# Fitting an antibody to the strands of a cupin

How does an antibody grip a surface of strands and short loops, where small nonpolar side chains, glycines and prolines lie among charged groups? It has to cover the greasy patches without stranding a charge or a backbone group that would rather face water. That is the problem posed by this site on a cupin from a Bacillota bacterium.

Target sequence: MKKFPEFIRNEKNRVPDAPEGMEGFVFDGADGSQVVLWENSSGGSVGLHSHDYWEYCYVLDGVYEGIVDGKPVTLGPGDECVIPPGVPHEGKHSANYRALDIFGGQRVKR

Starting antibody Fv: VH: EVQLVESGGGLVQPGGSLRLSCAASGLTFSSYWMRWVRQAPGKGLEWVSLISRSGSTDYADSVKGRFIISRHNSKNILYLQMNSLRAEDTAVYFCARQSQSGGLDVWGQGTAVTVSA VL: DIQLTQSPSFLSASVGDRVTITCRASQGIGIWLAWYQQKPGRAPKLLIYAASILQSGVPSRFSGSGSGTVFTLTISSLQPEDFATYYCQQHSFFRLTFGQGTKLEIK

Predicted complex (target, then binder):
Amino acid sequence: MKKFPEFIRNEKNRVPDAPEGMEGFVFDGADGSQVVLWENSSGGSVGLHSHDYWEYCYVLDGVYEGIVDGKPVTLGPGDECVIPPGVPHEGKHSANYRALDIFGGQRVKR
Amino acid sequence: EVQLVESGGGLVQPGGSLRLSCAASGLTFSSYWMRWVRQAPGKGLEWVSLISRSGSTDYADSVKGRFIISRHNSKNILYLQMNSLRAEDTAVYFCARQSQSGGLDVWGQGTAVTVSA
Amino acid sequence: DIQLTQSPSFLSASVGDRVTITCRASQGIGIWLAWYQQKPGRAPKLLIYAASILQSGVPSRFSGSGSGTVFTLTISSLQPEDFATYYCQQHSFFRLTFGQGTKLEIK
């Protein structure tokens, strides 16, 4: 599995309490936004949910299969998805999954 | 108007090689996942290979290590290099576009490959 | 790989009939199921994607339903042009499989 460069993989930025096989590195924006860089070695899923801020997802490796606002999306390397505030979404990702998520709010508490 | 046109099929001996081409028109080719699907005479459909928009690939187990999918985005051409051909590779080969919703919404008419001594 | 089993494999029916074809997946696939029509010597044609969404240009007599492991394709009133072979298809990440097909013939 391809890994992000060492300066991204700083332990002080590690997403706490990530499920086994999942690693993330979070960077806070001054405006209250967050960027999370995911390295997920095993497959997983995120159940149906919504949040009150925007989400942008860009897939670097692996595949994401999701349902966003009731519509199916399949994202592989180089694909992107934008999720507006309040929009229900759920999905799963393959093993060896790397992605960039940008949130217009605080997705990760630390 | 979106069109996919396969070419390069023919008769080849076992152990031989063949390269299929799929010319795409009327679409932003670089934005789509592309697949090869084959159908042996009188049989059902069988997925062969995939290439994502960024060039990531996967293959059916029956062809892995022998077939190589590739794409030339600026020429709007999808390729399938078939090596070490076997009789069981005899089929009509279709190229197909995968929509973001997951369905194969555009198909070519197919090109026939016959592997026989 | 996920196996898709269609039933029946062969169906004989008359113009005007309502027919149903079933596709069963070996494990749950959510709504990630598509249906295709194929006539002899021609490429398959997408009818339904995401289990129930009708592809643009497909007549409304075609409909799909189901989720998880069991899915159906229904043709509400058969027309002469509907006699063909029908395939279900799923994908899981990069991998993709088809059902074995259901041949629909005129009675």
């Amino acid at each position: 599995m391809k890994k992000f460069p060492e300066f991204i993989r700083n332990e002080k930025n590690r997403v706490p309490d990530a499920p086994e096989g999942m690693e993330g590195f979070v960077f806070d924006g001054a405006d209250g936004s967050q960027v999370v860089l995911w390295e997920n070695s095993s497959g997983g899923s995120v159940g149906l949910h919504s949040h009150d801020y925007w989400e942008y997802c860009y897939v670097l490796d692996g595949v994401y299969e999701g349902i966003v606002d009731g519509k199916p999306v399949t994202l592989g390397p180089g694909d992107e998805c934008v999720i507006p505030p309040g929009v229900p979404h759920e999905g799963k990702h393959s093993a060896n999954y790397r992605a960039l998520d940008i949130f217009g709010g605080q997705r990760v508490k630390r | 108007e979106v069109q996919l046109v396969e070419s390069g099929g023919g008769l080849v001996q076992p152990g031989g090689s063949l390269r299929l081409s799929c010319a795409a028109s009327g679409l932003t080719f670089s934005s789509y996942w592309m697949r090869w699907v084959r159908q042996a005479p009188g049989k059902g459909l069988e997925w062969v290979s995939l290439i994502s928009r960024s060039g990531s690939t996967d293959y059916a187990d029956s062809v892995k290590g022998r077939f190589i999918i590739s794409r030339h985005n600026s020429k709007n051409i999808l390729y399938l290099q078939m090596n070490s051909l076997r009789a069981e590779d005899t089929a009509v080969y279709f190229c197909a576009r995968q929509s973001q919703s997951g369905g194969l919404d555009v198909w070519g008419q197919g090109t026939a490959v016959t592997v026989s001594a | 790989d996920i196996q898709l089993t269609q039933s029946p494999s062969f169906l004989s029916a008359s113009v005007g009939d309502r027919v149903t074809i079933t596709c069963r997946a070996s494990q749950g696939i959510g709504i990630w199921l598509a249906w295709y029509q194929q006539k002899p010597g021609r490429a398959p044609k997408l009818l339904i994607y995401a289990a129930s969404i009708l592809q643009s240009g497909v007549p409304s007599r075609f409909s799909g339903s189901g989720s998880g492991t069991v899915f159906t394709l229904t043709i509400s009133s058969l027309q002469p042009e509907d006699f063909a072979t029908y395939y279900c298809q799923q994908h899981s990440f990069f991998r993709l499989t088809f059902g074995q097909g259901t041949k629909l013939e005129i009675k």

Numbering is sequential along each chain. Antibody residues are labelled heavy or light, and the rest belong to the target. Structures and outcomes alike are computed rather than measured, with each mutant judged by how a model scores its predicted interface. The baseline is the best design so far.

## 1. What does heavy S52→Y/S54→V do?

In CDR-H2, heavy S52 only grazes P77, while heavy S54 rests against that proline and hydrogen-bonds to its backbone.

Result: Predicted affinity is higher, and this mutant becomes the baseline. Heavy Y52 spreads over V63, G76 and P77, and heavy V54 trades the hydrogen bond for packing against P77 and G78. Heavy W33 gains L75, while light F94 loses V63. Covering a nonpolar patch with a ring plausibly helps, though the two mutations are not tested separately.

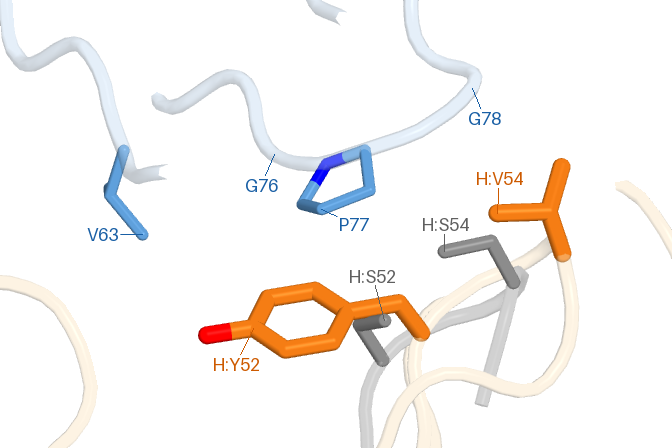
Heavy S52→Y/S54→V beside V63, G76, P77 and G78, with old side chains gray, new ones orange and target residues blue. In every panel, a dashed line is a polar contact in that particular model; the text follows the consensus of the predictions, so the two can differ.

## 2. How does heavy R53→L with light A50→K fare?

Heavy R53 forms a salt bridge with D79. Light A50, in CDR-L2, sits against P72.

Result: Computed binding goes down sharply, and the antibody docks differently. Heavy L53 now lies against T74 and makes a backbone hydrogen bond to E65, while light K50 finds no lasting partner. Losing the charge pair, or putting a long charged chain beside P72, could each unsettle the original arrangement.

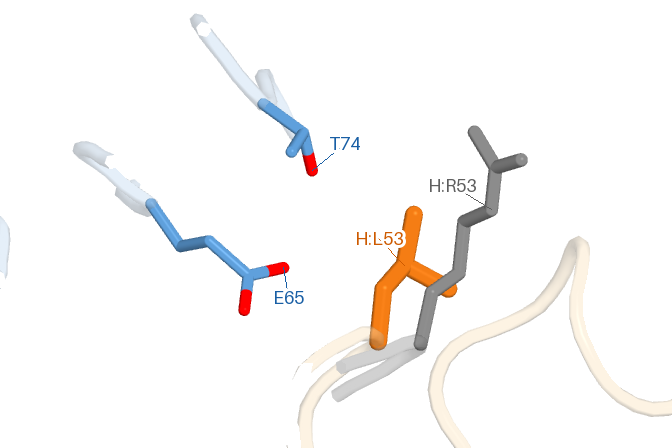
Heavy R53→L with E65 and T74, the old binder superimposed on the mutant's pose.

## 3. What about heavy G103→A with light A50→Y?

Heavy G103, in CDR-H3, makes no consistent contact with the target. Light A50 offers P72 just a methyl group.

Result: The mutant is far inferior by the score, and the model cannot place it reliably. Glycine permits backbone shapes that alanine resists, so the loop may need it. The tyrosine could also be responsible, and this pair cannot tell us which.

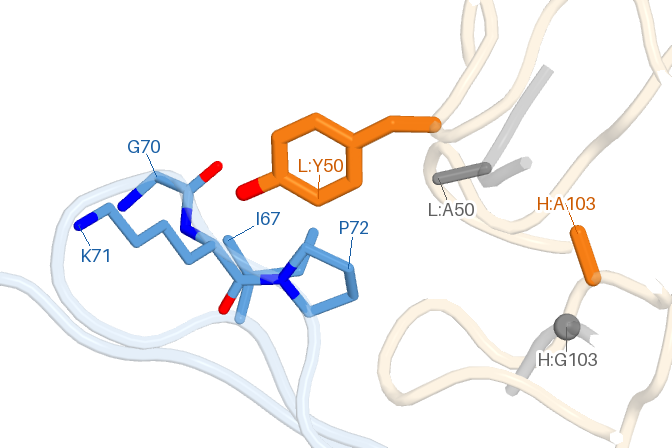
Light A50→Y and heavy G103→A, shown with I67, G70, K71 and P72.

## 4. What follows from heavy G102→T with light F93→N?

Heavy G102 brushes T74. Light F93, in CDR-L3, nestles among V63, E65, K92, H93 and S94, and makes a backbone hydrogen bond to E65.

Result: Predicted affinity is much lower, with no dependable pose. Asparagine probably cannot replace the ring's broad packing surface, and a branched threonine may strain CDR-H3.

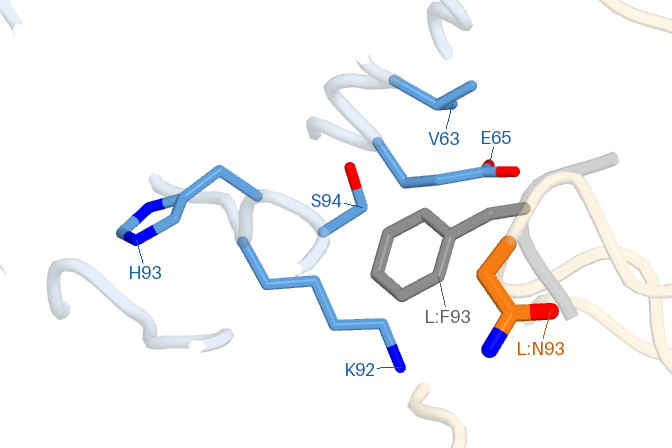
Light F93→N among V63, E65, K92, H93 and S94.

## 5. How does heavy W33→Y/G102→D with light W32→Y compare?

Heavy W33, in CDR-H1, covers V63, T74, L75 and G76 and hydrogen-bonds to D79. Light W32, in CDR-L1, lies over E65, G66 and P72. Heavy G102 is at the fringe of T74.

Result: Computed binding drops steeply, and the docking becomes uncertain. Tyrosine is smaller than tryptophan and holds its hydrogen-bond donor elsewhere, so it may fit neither spot. The aspartate also brings negative charge toward a site that already has acidic residues.

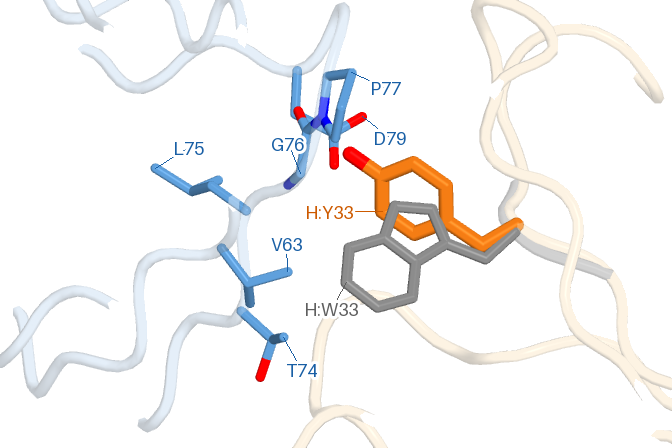
Heavy W33→Y overlaid on the baseline pose, with V63, T74, L75, G76, P77 and D79.

## 6. What happens with heavy R53→K and light W32→N/I53→F/F93→T?

Heavy R53 pairs with D79. Light W32 and light I53 both touch P72, and light F93 occupies the patch between V63 and H93.

Result: By the score this mutant is greatly inferior, and no convincing complex emerges. Lysine keeps the positive charge, but two large rings give way to small polar groups. That seems a likely cost, although four mutations together leave the cause open.

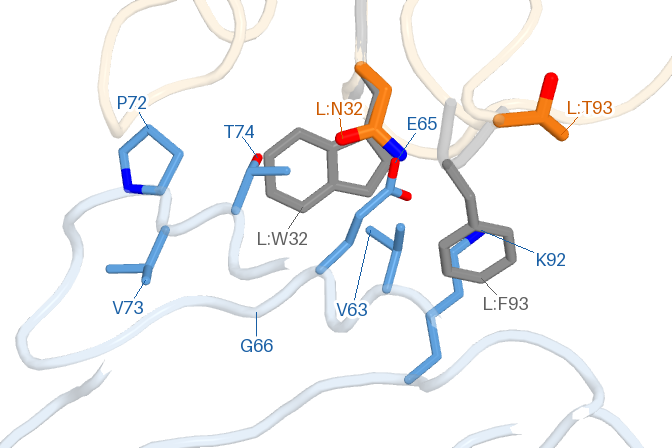
Light W32→N/F93→T overlaid on the baseline pose, near V63, E65, P72, T74 and K92.

## 7. Where does heavy R53→T with light I31→M/H91→R lead?

Heavy R53 supplies the bridge to D79, and light I31 leans on I67. In this baseline, light H91 packs against E65 and hydrogen-bonds to it.

Result: Predicted affinity falls a long way. Heavy T53 hydrogen-bonds to the P77 backbone, and light M31 keeps I67. Light R91 touches E65 and T74, with a salt bridge to the first and a hydrogen bond to the second. These contacts look reasonable yet do not rescue the mutant, suggesting that a new salt bridge need not replace the one to D79.

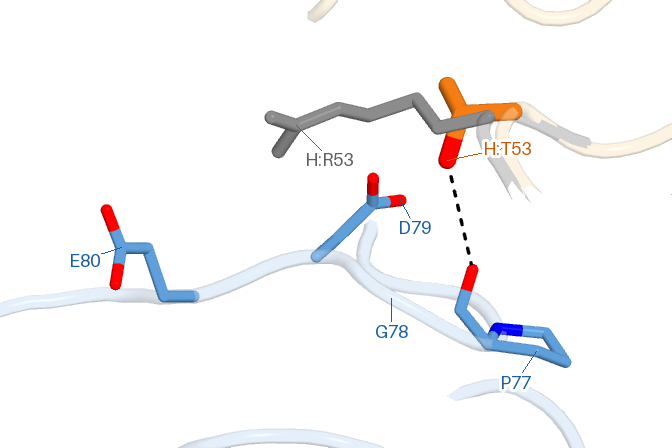
Heavy R53→T beside P77, G78, D79 and E80.

## 8. What comes of heavy R53→S/S56→N with light I31→T?

Heavy R53 reaches D79, heavy S56 rests on P77, and light I31 contacts I67.

Result: Computed binding goes down heavily, without a trustworthy pose. Serine has neither arginine's reach nor its charge, so the missing bridge is again a suspect, though the other mutations may contribute.

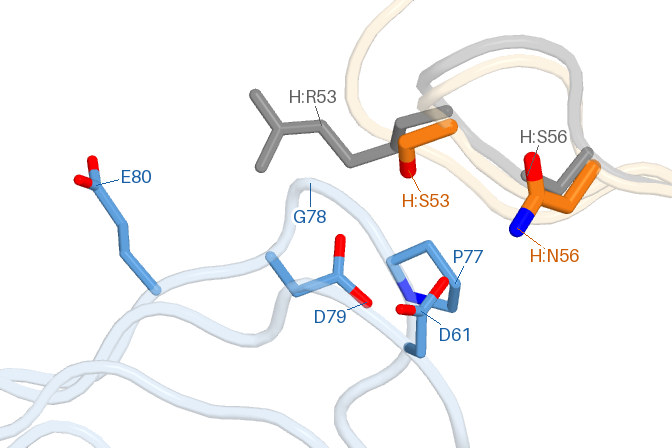
Heavy R53→S/S56→N overlaid on the baseline pose, with D61, P77, G78, D79 and E80.

## 9. What does heavy V54→S/S101→R with light S92→D do?

Heavy V54 packs against P77 and G78. Heavy S101, in CDR-H3, skims P72 and T74, and light S92 hardly meets E65.

Result: The mutant is superior by the score, and all three mutations enter the baseline. The restored heavy S54 hydrogen-bonds to the P77 backbone through both side chain and main chain. Heavy R101 packs against K71 and P72 and bonds to the P72 backbone, despite the like charge of K71. Light D92 stays marginal. The added backbone bonds may explain the gain, and valine at heavy 54 is evidently dispensable.

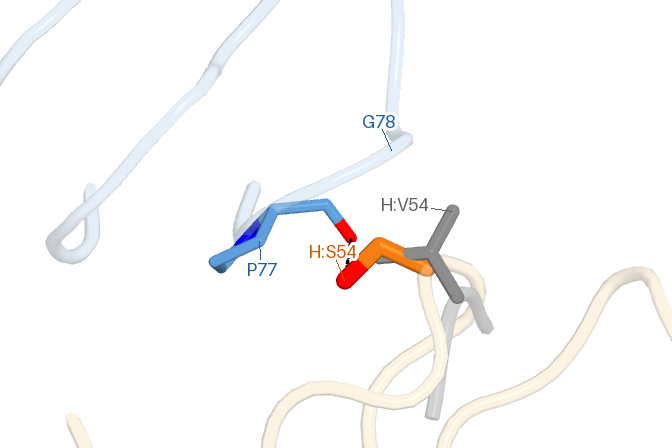
Heavy V54→S next to P77 and G78.

## 10. How does heavy R53→S with light A50→T/F93→Y fare?

Heavy R53 holds D79, light A50 touches P72, and light F93 lies against V63, E65 and K92 through S94.

Result: Predicted affinity is far lower, and the model settles on no clear placement. Tyrosine's extra hydroxyl might crowd its neighbours, but the simultaneous loss of arginine prevents a verdict on it.

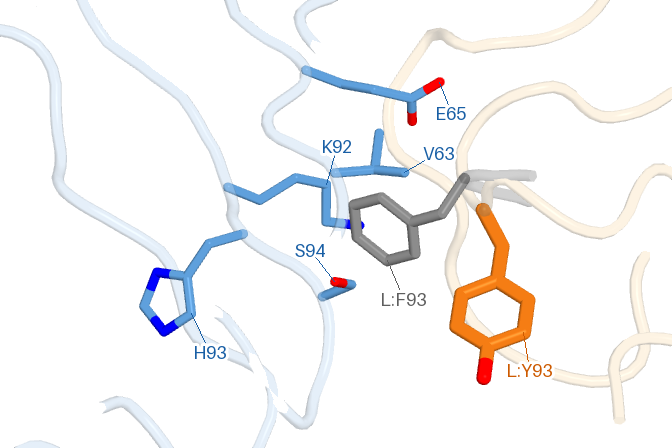
Light F93→Y with V63, E65, K92, H93 and S94.

## 11. What about heavy Y52→D/R53→E with light F93→W?

Heavy Y52 covers V63, G76 and P77, next to the bridge from heavy R53 to D79. Light F93 meets V63 as well.

Result: Computed binding plunges, and the pose is unreliable. Two new carboxylates near D79 would be expected to repel it, and the tyrosine's cover is gone. Whether tryptophan alone could fit at light 93 remains unknown.

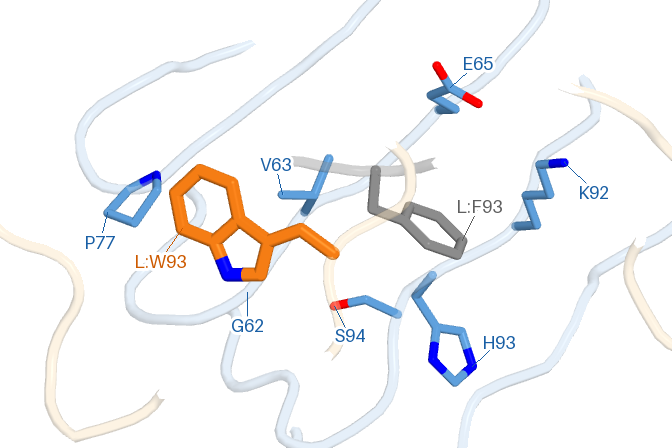
Light F93→W, drawn with V63, E65, K92, H93 and S94.

## 12. What follows from heavy S99→P with light I31→L/A50→Y/I53→S?

Heavy S99, in CDR-H3, has no regular target contact, and light I31 now only brushes I67. Light A50 and light I53 share P72.

Result: Computed binding goes up, so this becomes the baseline. Light Y50 spans I67 and P72, while light L31 and light S53 make no lasting contact. Heavy P99 grazes T74, and heavy Q100 gains a backbone hydrogen bond to it. Heavy R101 loses its K71 packing and P72 bond, and light W32 loses G66.

Proline may steady the loop, and the smaller light S53 may make room for tyrosine. Since light A50→Y also appears in mutant 3, its value seems to depend on the accompanying residues.

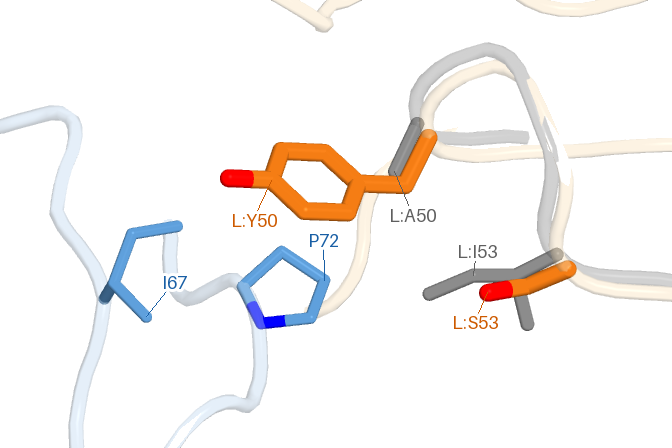
Light A50→Y/I53→S beside I67 and P72.

## 13. How does heavy W33→Y/Y52→I with light W32→F/Y50→A compare?

Heavy W33 and heavy Y52 jointly cover V63 and T74 through P77. Light W32 now touches E65, P72 and T74, and light Y50 lies on I67 and P72.

Result: The mutant is markedly inferior by the score, with no credible docking. All four side chains shrink, which probably strips too much packing from the interface.

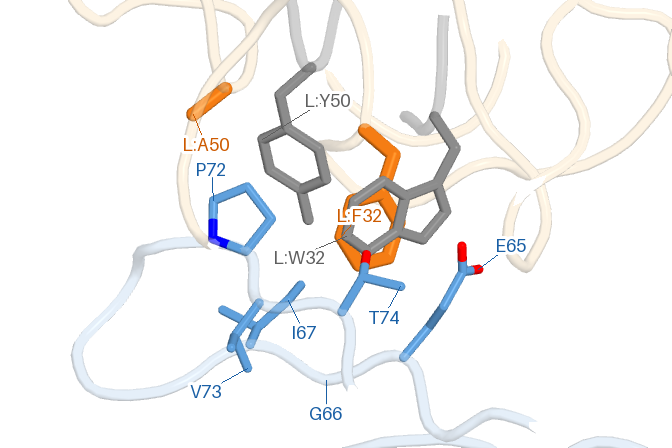
Light W32→F/Y50→A with E65, G66, I67, P72, V73 and T74.

## 14. What happens with heavy W33→P and light F93→R?

Both original rings touch V63. Heavy W33 also bonds to D79, and light F93 extends to K92 and H93.

Result: Predicted affinity is much lower, and the complex is poorly defined. Proline offers neither tryptophan's broad face nor its donor. Arginine could in principle pair with E65, but would bring positive charge near K92.

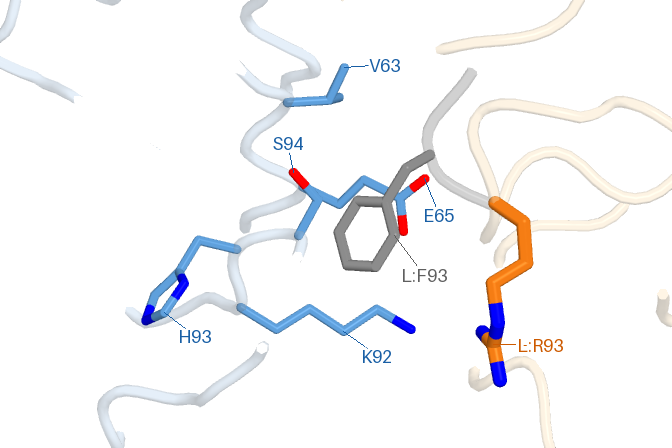
Light F93→R overlaid on the baseline pose, among V63, E65, K92, H93 and S94.

## 15. Where does heavy Y52→L/R101→S with light W32→F/Y50→A lead?

Heavy Y52 caps V63, G76 and P77, while heavy R101 now only skims P72. Light W32 and light Y50 both press on P72.

Result: Computed binding goes down by a wide margin, leaving the pose unresolved. Heavy W33 is intact here, so its loss is not required for such a drop. Reduced cover over P72 and P77 is a plausible cause.

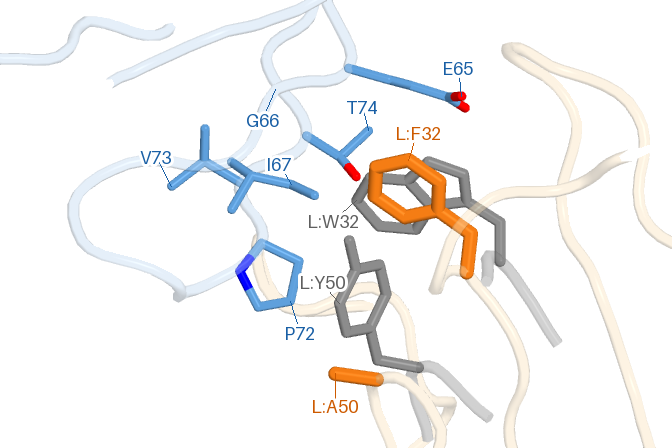
Light W32→F/Y50→A near E65, I67, P72 and T74.

## What the predictions favor

The best design is mutant 12, carrying heavy S52→Y/S99→P/S101→R and light I31→L/A50→Y/I53→S/S92→D. Its predicted affinity is far higher than the starting antibody's, and its interface is confidently modelled.

Final sequence: VH: EVQLVESGGGLVQPGGSLRLSCAASGLTFSSYWMRWVRQAPGKGLEWVSLIYRSGSTDYADSVKGRFIISRHNSKNILYLQMNSLRAEDTAVYFCARQPQRGGLDVWGQGTAVTVSA VL: DIQLTQSPSFLSASVGDRVTITCRASQGIGLWLAWYQQKPGRAPKLLIYYASSLQSGVPSRFSGSGSGTVFTLTISSLQPEDFATYYCQQHDFFRLTFGQGTKLEIK

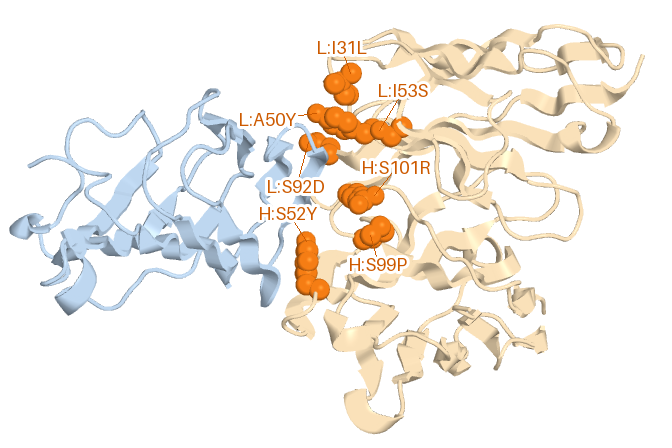
The final complex, with the target pale blue, the binder pale orange and side chains that differ from the start as orange spheres.

Every mutant combines changes, so preferences at single positions are inferences. The predictions favor broad aromatic cover: heavy W33 and heavy Y52 over V63 and the stretch from T74 to P77, light W32 and light Y50 around P72, and light F93 between V63 and H93.

Polar contacts complete the fit. D79 takes a salt bridge from heavy R53 and a hydrogen bond from heavy W33, and E65 bonds to light H91. A small serine at heavy 54 engages the P77 backbone, while heavy Q100 pairs main chains with T74.

The predictions argue against shrinking the rings or placing acids near D79. Every mutant that replaces heavy R53, heavy W33, light W32 or light F93 scores far worse, even with a similar side chain, as do those that alter heavy G102 or G103. The gains come from keeping that core and reworking the positions around it.